Scientist: The target is a PIN domain nuclease from Verrucomicrobiae: MPFLLDTCAILFIAEGTTELSPETLRQIDAAPPGQVFVSAISLGELACLQDRGRITLTKHWRTWWDELLKFTGWICLPITDQVMAEAYSLPPPIHRDPADLSLIATARLERLTLVTTDRKILDYPHVATIS

The starting minibinder has 86 residues: NTEEIFEKLSEETERLREESENDPENRTMIRFNFWNLLQRIEEEIEKADEEDKEKFEELYEKVERYLEEFIERREKEEEEEEEEAQ

Backbone model:
């Protein structure tokens, strides 16, 4: 089962918090190479959050991200025009910020299960999710 | 306050080592907890005066050894489980 992590899930895992279920964490940690993905939109979110002082990382987001990917082997997917077209063609009901729309669209196009704790995304019936 | 930070990181290092060696139910989080600990120690190395750097660097190397030992144990256990499941 291939996974796409949302931005908060990335932080929960990296900081070792218990916001994700133990079963979800076990599956992510045990996943073979090429089965855990992140999106470039999450890099942008982390940059924005750090610049605004809303999160604390041990170093600049650019370096932190590269080291995380090297350590984990997670694959970063780009934000393509196909992703953006899908994001703004999603079936209703949808009231999501652009980052959430991009993550949902990426998960749909790449057939990934989106790992999230966001109730609004979990309640959206047109993307596979796990928490 | 550098000494307090070093003591807290050292205590967490030994606690995590003990968790990694004592059949913990949440083995999936231990690898990430080691990584987070390495990141926090590296931050302290960058901030430390010359006289304090060495003790944080030694702690960093200790955590690296614990993580490597954990990864090796986990890989060995997974191979044994796959053989038993056949």
């Amino acid at each position: 089962m291939p996974f796409l992590l949302d931005t908060c899930a990335i932080l929960f895992i990296a900081e070792g918090t218990t916001e994700l279920s133990p079963e979800t964490l076990r599956q992510i940690d045990a996943a073979p190479p090429g089965q855990v993905f992140v999106s470039a939109i999450s890099l942008g979110e982390l940059a924005c959050l750090q610049d605004r002082g809303r999160i604390t990382l041990t170093k600049h987001w650019r370096t932190w991200w590269d080291e995380l990917l090297k350590f984990t082997g997670w694959i970063c997917l780009p934000i393509t025009d196909q992703v953006m077209a899908e994001a703004y063609s999603l079936p209703p009901p949808i009231h999501r910020d652009p980052a959430d729309l991009s993550l949902i669209a990426t998960a749909r196009l790449e057939r990934l299960t989106l790992v999230t704790t966001d109730r609004k995304i979990l309640d959206y019936p047109h993307v596979a999710t796990i928490s | 306050n550098t000494e307090e930070i070093f003591e807290k990181l050292s205590e967490e290092t030994e606690r995590l080592r003990e968790e990694s060696e004592n059949d913990p139910e949440n083995r999936t989080m231990i690898r990430f907890n080691f990584w987070n600990l390495l990141q926090r120690i590296e931050e302290e190395i960058e901030k430390a005066d010359e006289e304090d750097k060495e003790k944080f660097e030694e702690l960093y190397e200790k955590v690296e050894r614990y993580l490597e030992e954990f990864i090796e144990r986990r890989e060995k256990e997974e191979e044994e489980e796959e053989e038993e499941a056949q």

Where do they meet?

Colleague: Mainly along the binder's second helix. It covers a hydrophobic target patch including I13, A14, W64, L68 and F71, flanked by L25 and D29 on one side and T58, K59 and E67 on the other. All structures and outcomes here are computed, not measured.

Scientist: Binder W35 lies against target A14, W64, L68 and F71. Does W35F compromise recognition of the target?

Colleague: Yes, predicted recognition is severely compromised. No reliable pose emerges, so I can only infer that the smaller ring fills this patch poorly here.

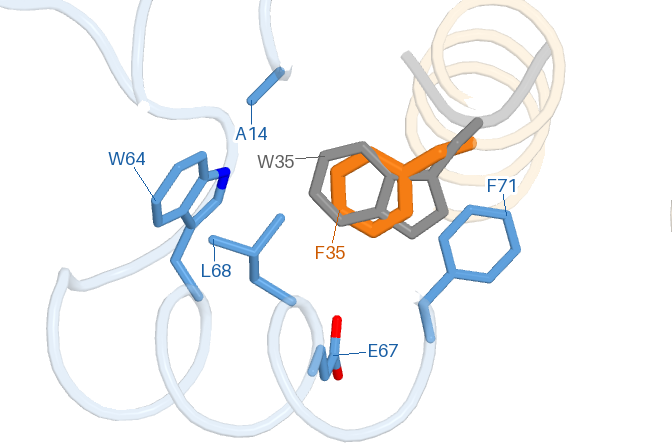
W35F, with the old side chain gray, the new one orange, and target A14, W64, E67, L68 and F71 blue. In every panel, a dashed line is a polar contact in that particular model; only those that persist from model to model count as bonds in the text.

Scientist: Binder loop residue N26 grazes target P22. How would you describe the impact of N26M on binding?

Colleague: Strongly negative, the prediction says. The binder has no dependable placement, which so slight an original contact doesn't explain.

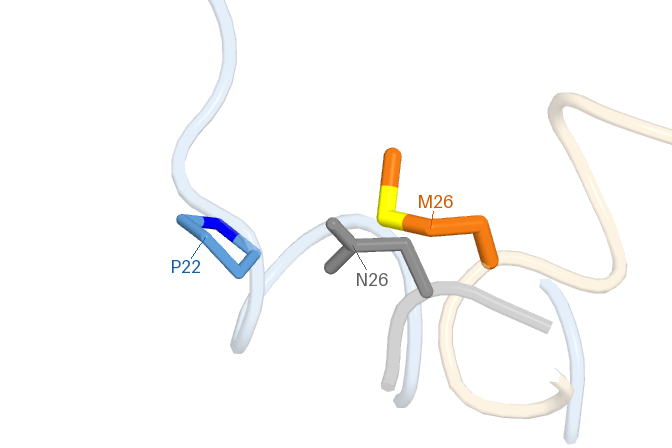
N26M beside target P22.

Scientist: Can N26S, at that same spot near target P22, be regarded as beneficial?

Colleague: Yes, it is predicted to help, and becomes the parent for subsequent steps. Serine makes no lasting target contact, but binder M29 gains target I13, and binder R31 trades a hydrogen bond to target F71's backbone for a salt bridge with D29. A smaller loop residue may let the helix settle differently.

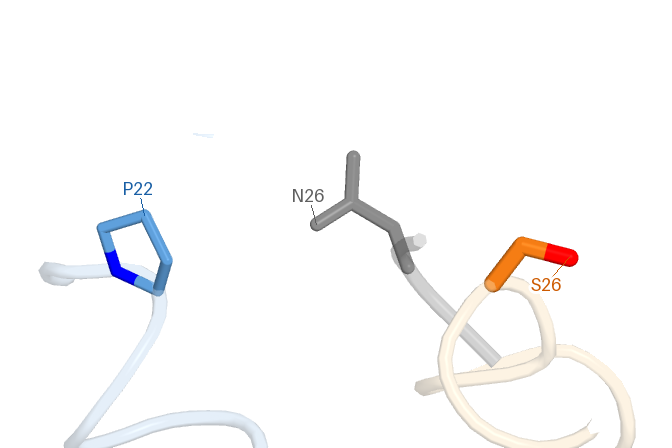
N26S beside target P22.

Scientist: Binder W35 now touches target W64, E67, L68 and F71. Were this parent to carry W35F, how would it fare?

Colleague: Likely far worse, with no trustworthy pose. Tryptophan's broad surface still seems necessary in this setting.

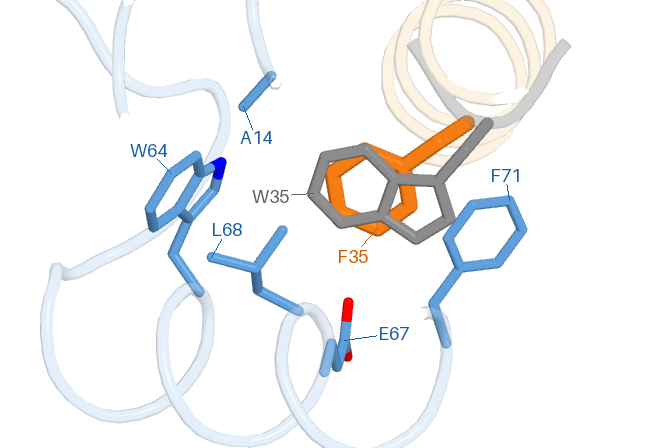
W35F among target A14, W64, E67, L68 and F71.

Scientist: Binder Q39, one turn along, touches and hydrogen-bonds to target T58. Does Q39M compromise recognition?

Colleague: Yes, sharply, in the prediction. Methionine reaches target T58, K59 and W64, but the added packing apparently cannot replace the amide's hydrogen bond.

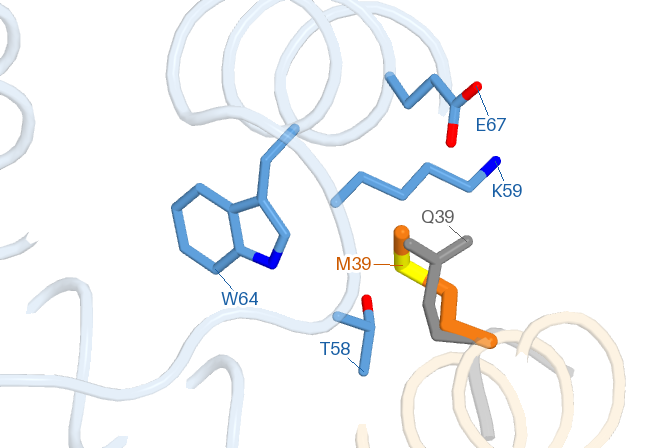
Q39M with target T58, K59, W64 and E67.

Scientist: On the same helix, R31 pairs with target D29 and touches F71, while binder E42 pairs with target K59 near E67. What is the impact of R31E/E42R?

Colleague: Very negative, most likely, and no credible complex is modelled. Both reversals could turn salt bridges into repulsion, though their effects can't be separated.

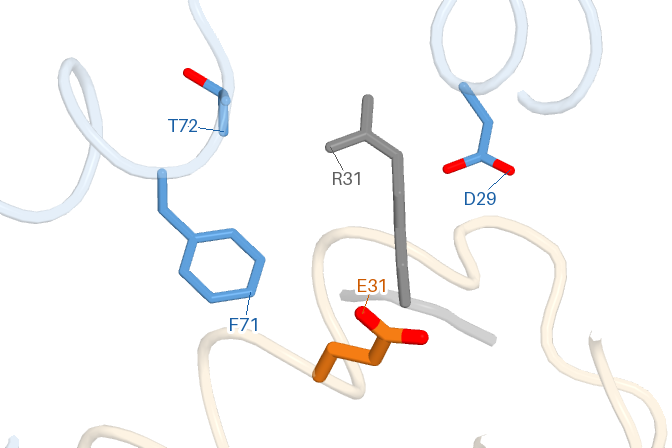
R31E with target D29, F71 and T72.

Scientist: Binder F32 contacts target I13, D29, F71, T72 and W74. Can R31N/F32K, which also replaces the arginine paired with D29, be considered beneficial?

Colleague: No, it is predicted to be highly detrimental, leaving the pose uncertain. Losing the salt bridge or burying lysine's charge among hydrophobic residues could be responsible.

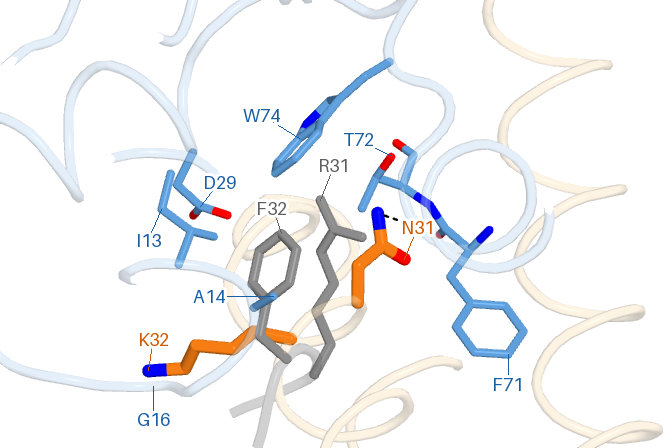
R31N/F32K with target I13, D29, F71, T72 and W74.

Scientist: Binder M29, early in that helix, touches target I13, L25 and D29, with a backbone hydrogen bond to D29. How would M29Y fare against the parent?

Colleague: Likely much worse. Tyrosine only brushes target G16, and binder R31 and R74 lose their salt bridges to target D29. The rigid ring may shift the helix at a cost that new contacts elsewhere don't repay.

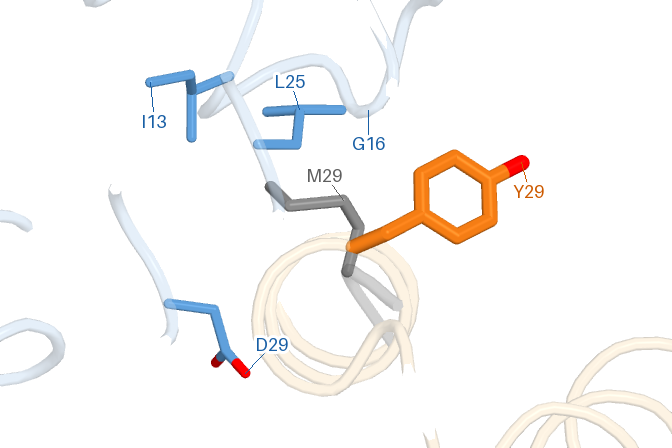
M29Y with target I13, G16, L25 and D29.

Scientist: Neighbouring T28 rests on target L25 and R26. Does T28A compromise recognition?

Colleague: Yes, predicted recognition suffers. Alanine touches the same residues, so the contacts don't explain the loss.

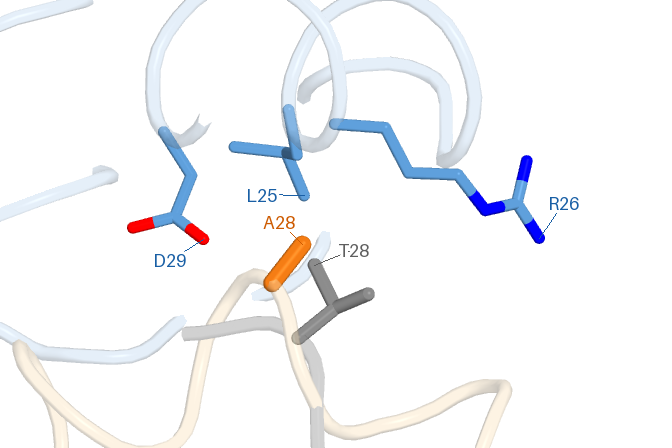
T28A with target L25, R26 and D29.

Scientist: Binder W35 covers the patch around target W64, and binder E43 skims target T58. How would you describe the impact of W35F/E43V?

Colleague: Negative, most likely. F35 keeps target E67, L68 and F71 but loses W64, while V43 meets target K59. The drop is milder than with W35F alone, suggesting that valine's packing partly compensates.

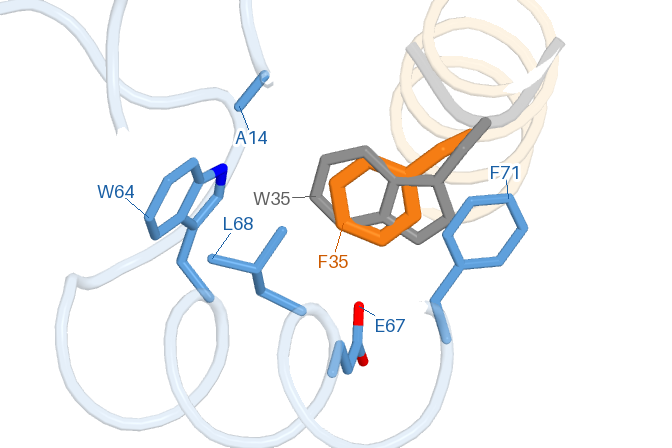
W35F with target A14, W64, E67, L68 and F71.

Scientist: Binder F32 sits against target I13 and F71, and binder E42 pairs with target K59. Can F32Y/E42D be regarded as beneficial?

Colleague: No, the prediction is far poorer, without a convincing pose. The added hydroxyl may crowd the interface, or the shorter acid may miss K59.

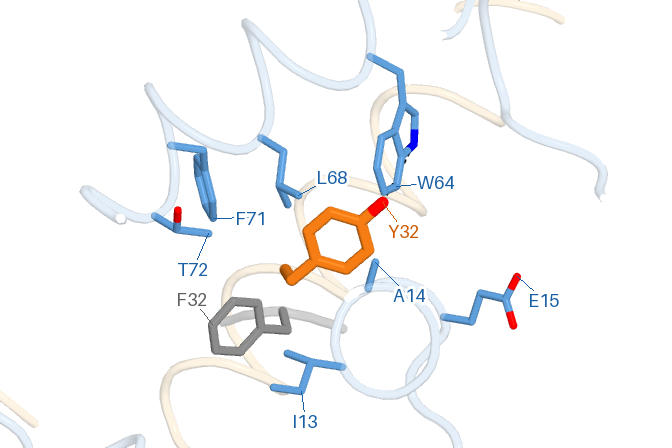
F32Y with target I13, A14, E15, W64, L68, F71 and T72.

Scientist: Were the binder to carry W35I, replacing the ring against target W64, E67, L68 and F71, how would it fare?

Colleague: Likely far worse than the parent. It cannot be placed reliably, perhaps because a short, branched side chain covers too little of the patch.

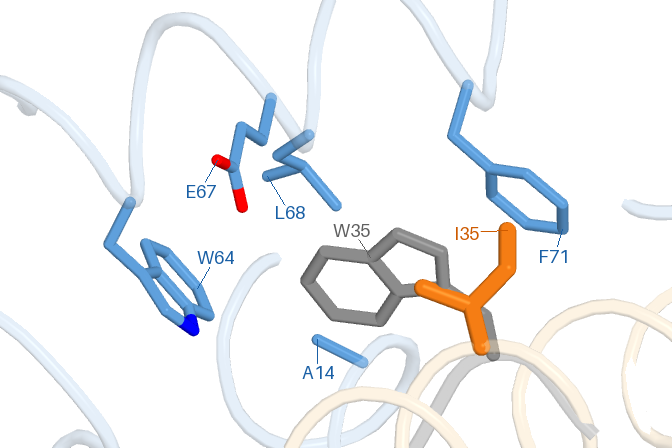
W35I laid onto the parent's pose, with target A14, W64, E67, L68 and F71.

Scientist: Q39N shortens the side chain that hydrogen-bonds to target T58. Does it compromise recognition?

Colleague: Yes, modelled recognition declines. N39 still touches T58 but loses the bond, probably for lack of reach. Target D29 gains hydrogen bonds from binder residues 26 to 28 but loses its salt bridge with binder R31.

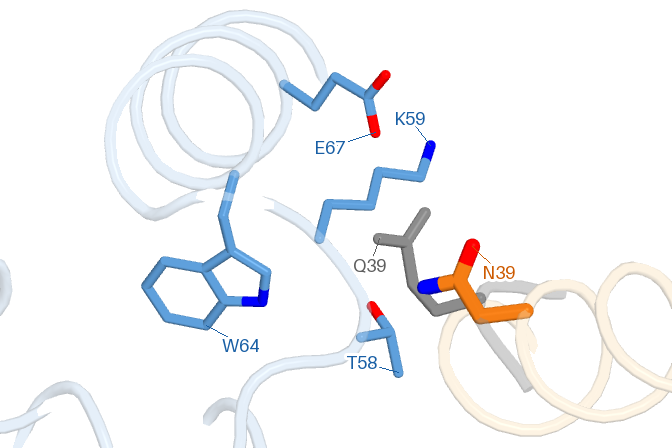
Q39N with target T58, K59, W64 and E67.

Scientist: F32G removes the ring contacting target I13, D29, F71, T72 and W74. How would you describe its impact?

Colleague: Positive, most likely, making N26S/F32G the parent. Glycine only grazes target I13 and A14. However, binder R27's backbone now hydrogen-bonds to target D29, and binder T28 moves from target L25 to I13 and I28. Both salt bridges to D29 disappear. Glycine usually destabilizes helices, but removing bulk may let this one seat more closely.

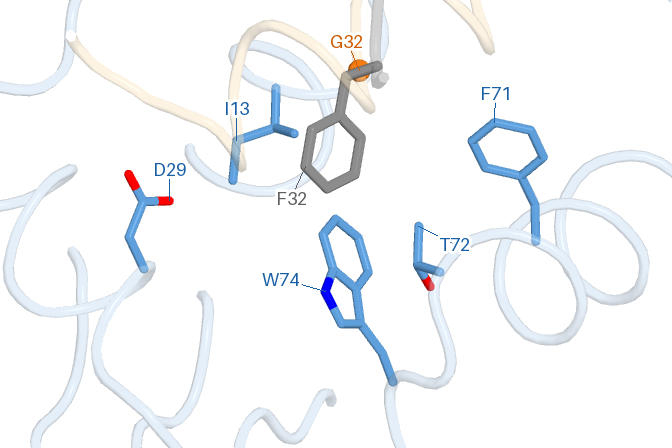
F32G with target I13, D29, F71, T72 and W74.

Scientist: Binder M29 now touches target I13, G16, T17 and L25. Can M29Y be considered beneficial here?

Colleague: No, it is predicted to be inconsequential, so the parent stays. Tyrosine meets target T18, and binder N33 hydrogen-bonds to target G16's backbone. It may cost less now because the salt bridges it disrupted earlier are already gone.

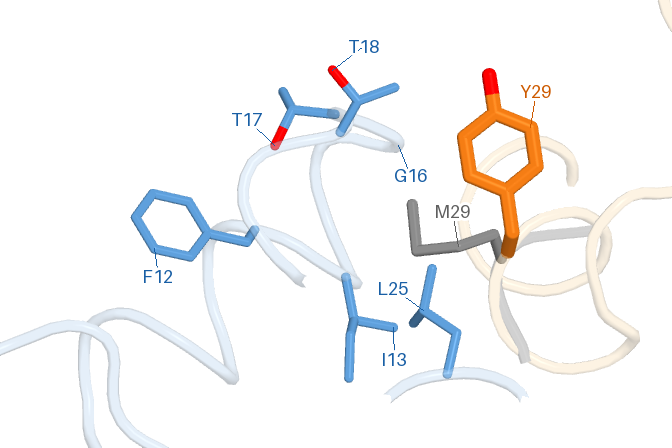
M29Y with target F12, I13, G16, T17, T18 and L25.

Scientist: Binder R27 bonds to target D29 through its backbone, and binder W35 touches target A14, W64, E67, L68 and F71. With R27L/W35F, how would the binder fare?

Colleague: Likely better than the parent, so both mutations are kept. L27 retains the backbone bond and adds packing against D29, F35 keeps all of tryptophan's partners, and binder Q39 gains a hydrogen bond to target E67. The reseated helix may accommodate a smaller ring, but neither mutation can be credited alone.

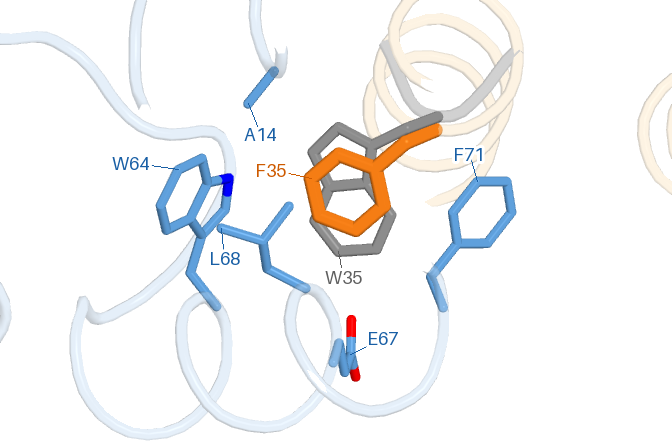
W35F against target A14, W64, E67, L68 and F71.

Scientist: Which design is best overall?

Colleague: N26S/R27L/F32G/W35F, predicted to be far better than the start, with a confidently modelled interface: NTEEIFEKLSEETERLREESENDPESLTMIRGNFFNLLQRIEEEIEKADEEDKEKFEELYEKVERYLEEFIERREKEEEEEEEEAQ

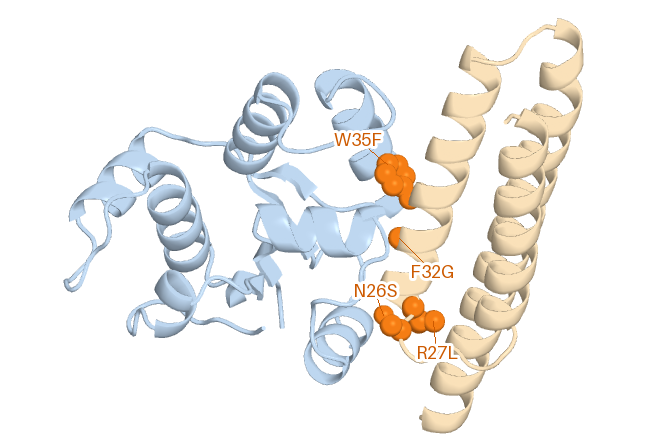
The final complex, with the target pale blue, the binder pale orange, and side chains changed by N26S/R27L/F32G/W35F as orange spheres.

Scientist: What does this target want from a binder?

Colleague: The predictions favor an aromatic ring at binder position 35 against target W64, L68 and F71, with phenylalanine succeeding only alongside G32 and L27. They favor glutamine at 39, long and polar enough to bond to target T58, and retain binder E42 opposite target K59. At the other end, they favor small residues at binder positions 26 and 32, with L27 and T28 hydrogen-bonding to target D29 and flexible M29 against target I13 and L25.

They argue against methionine at binder position 26 or 39, alanine at 28, isoleucine at 35 and asparagine at 39. Charge reversals at 31 and 42, and lysine or tyrosine at 32, also look unfavorable, though that evidence comes only from paired mutations.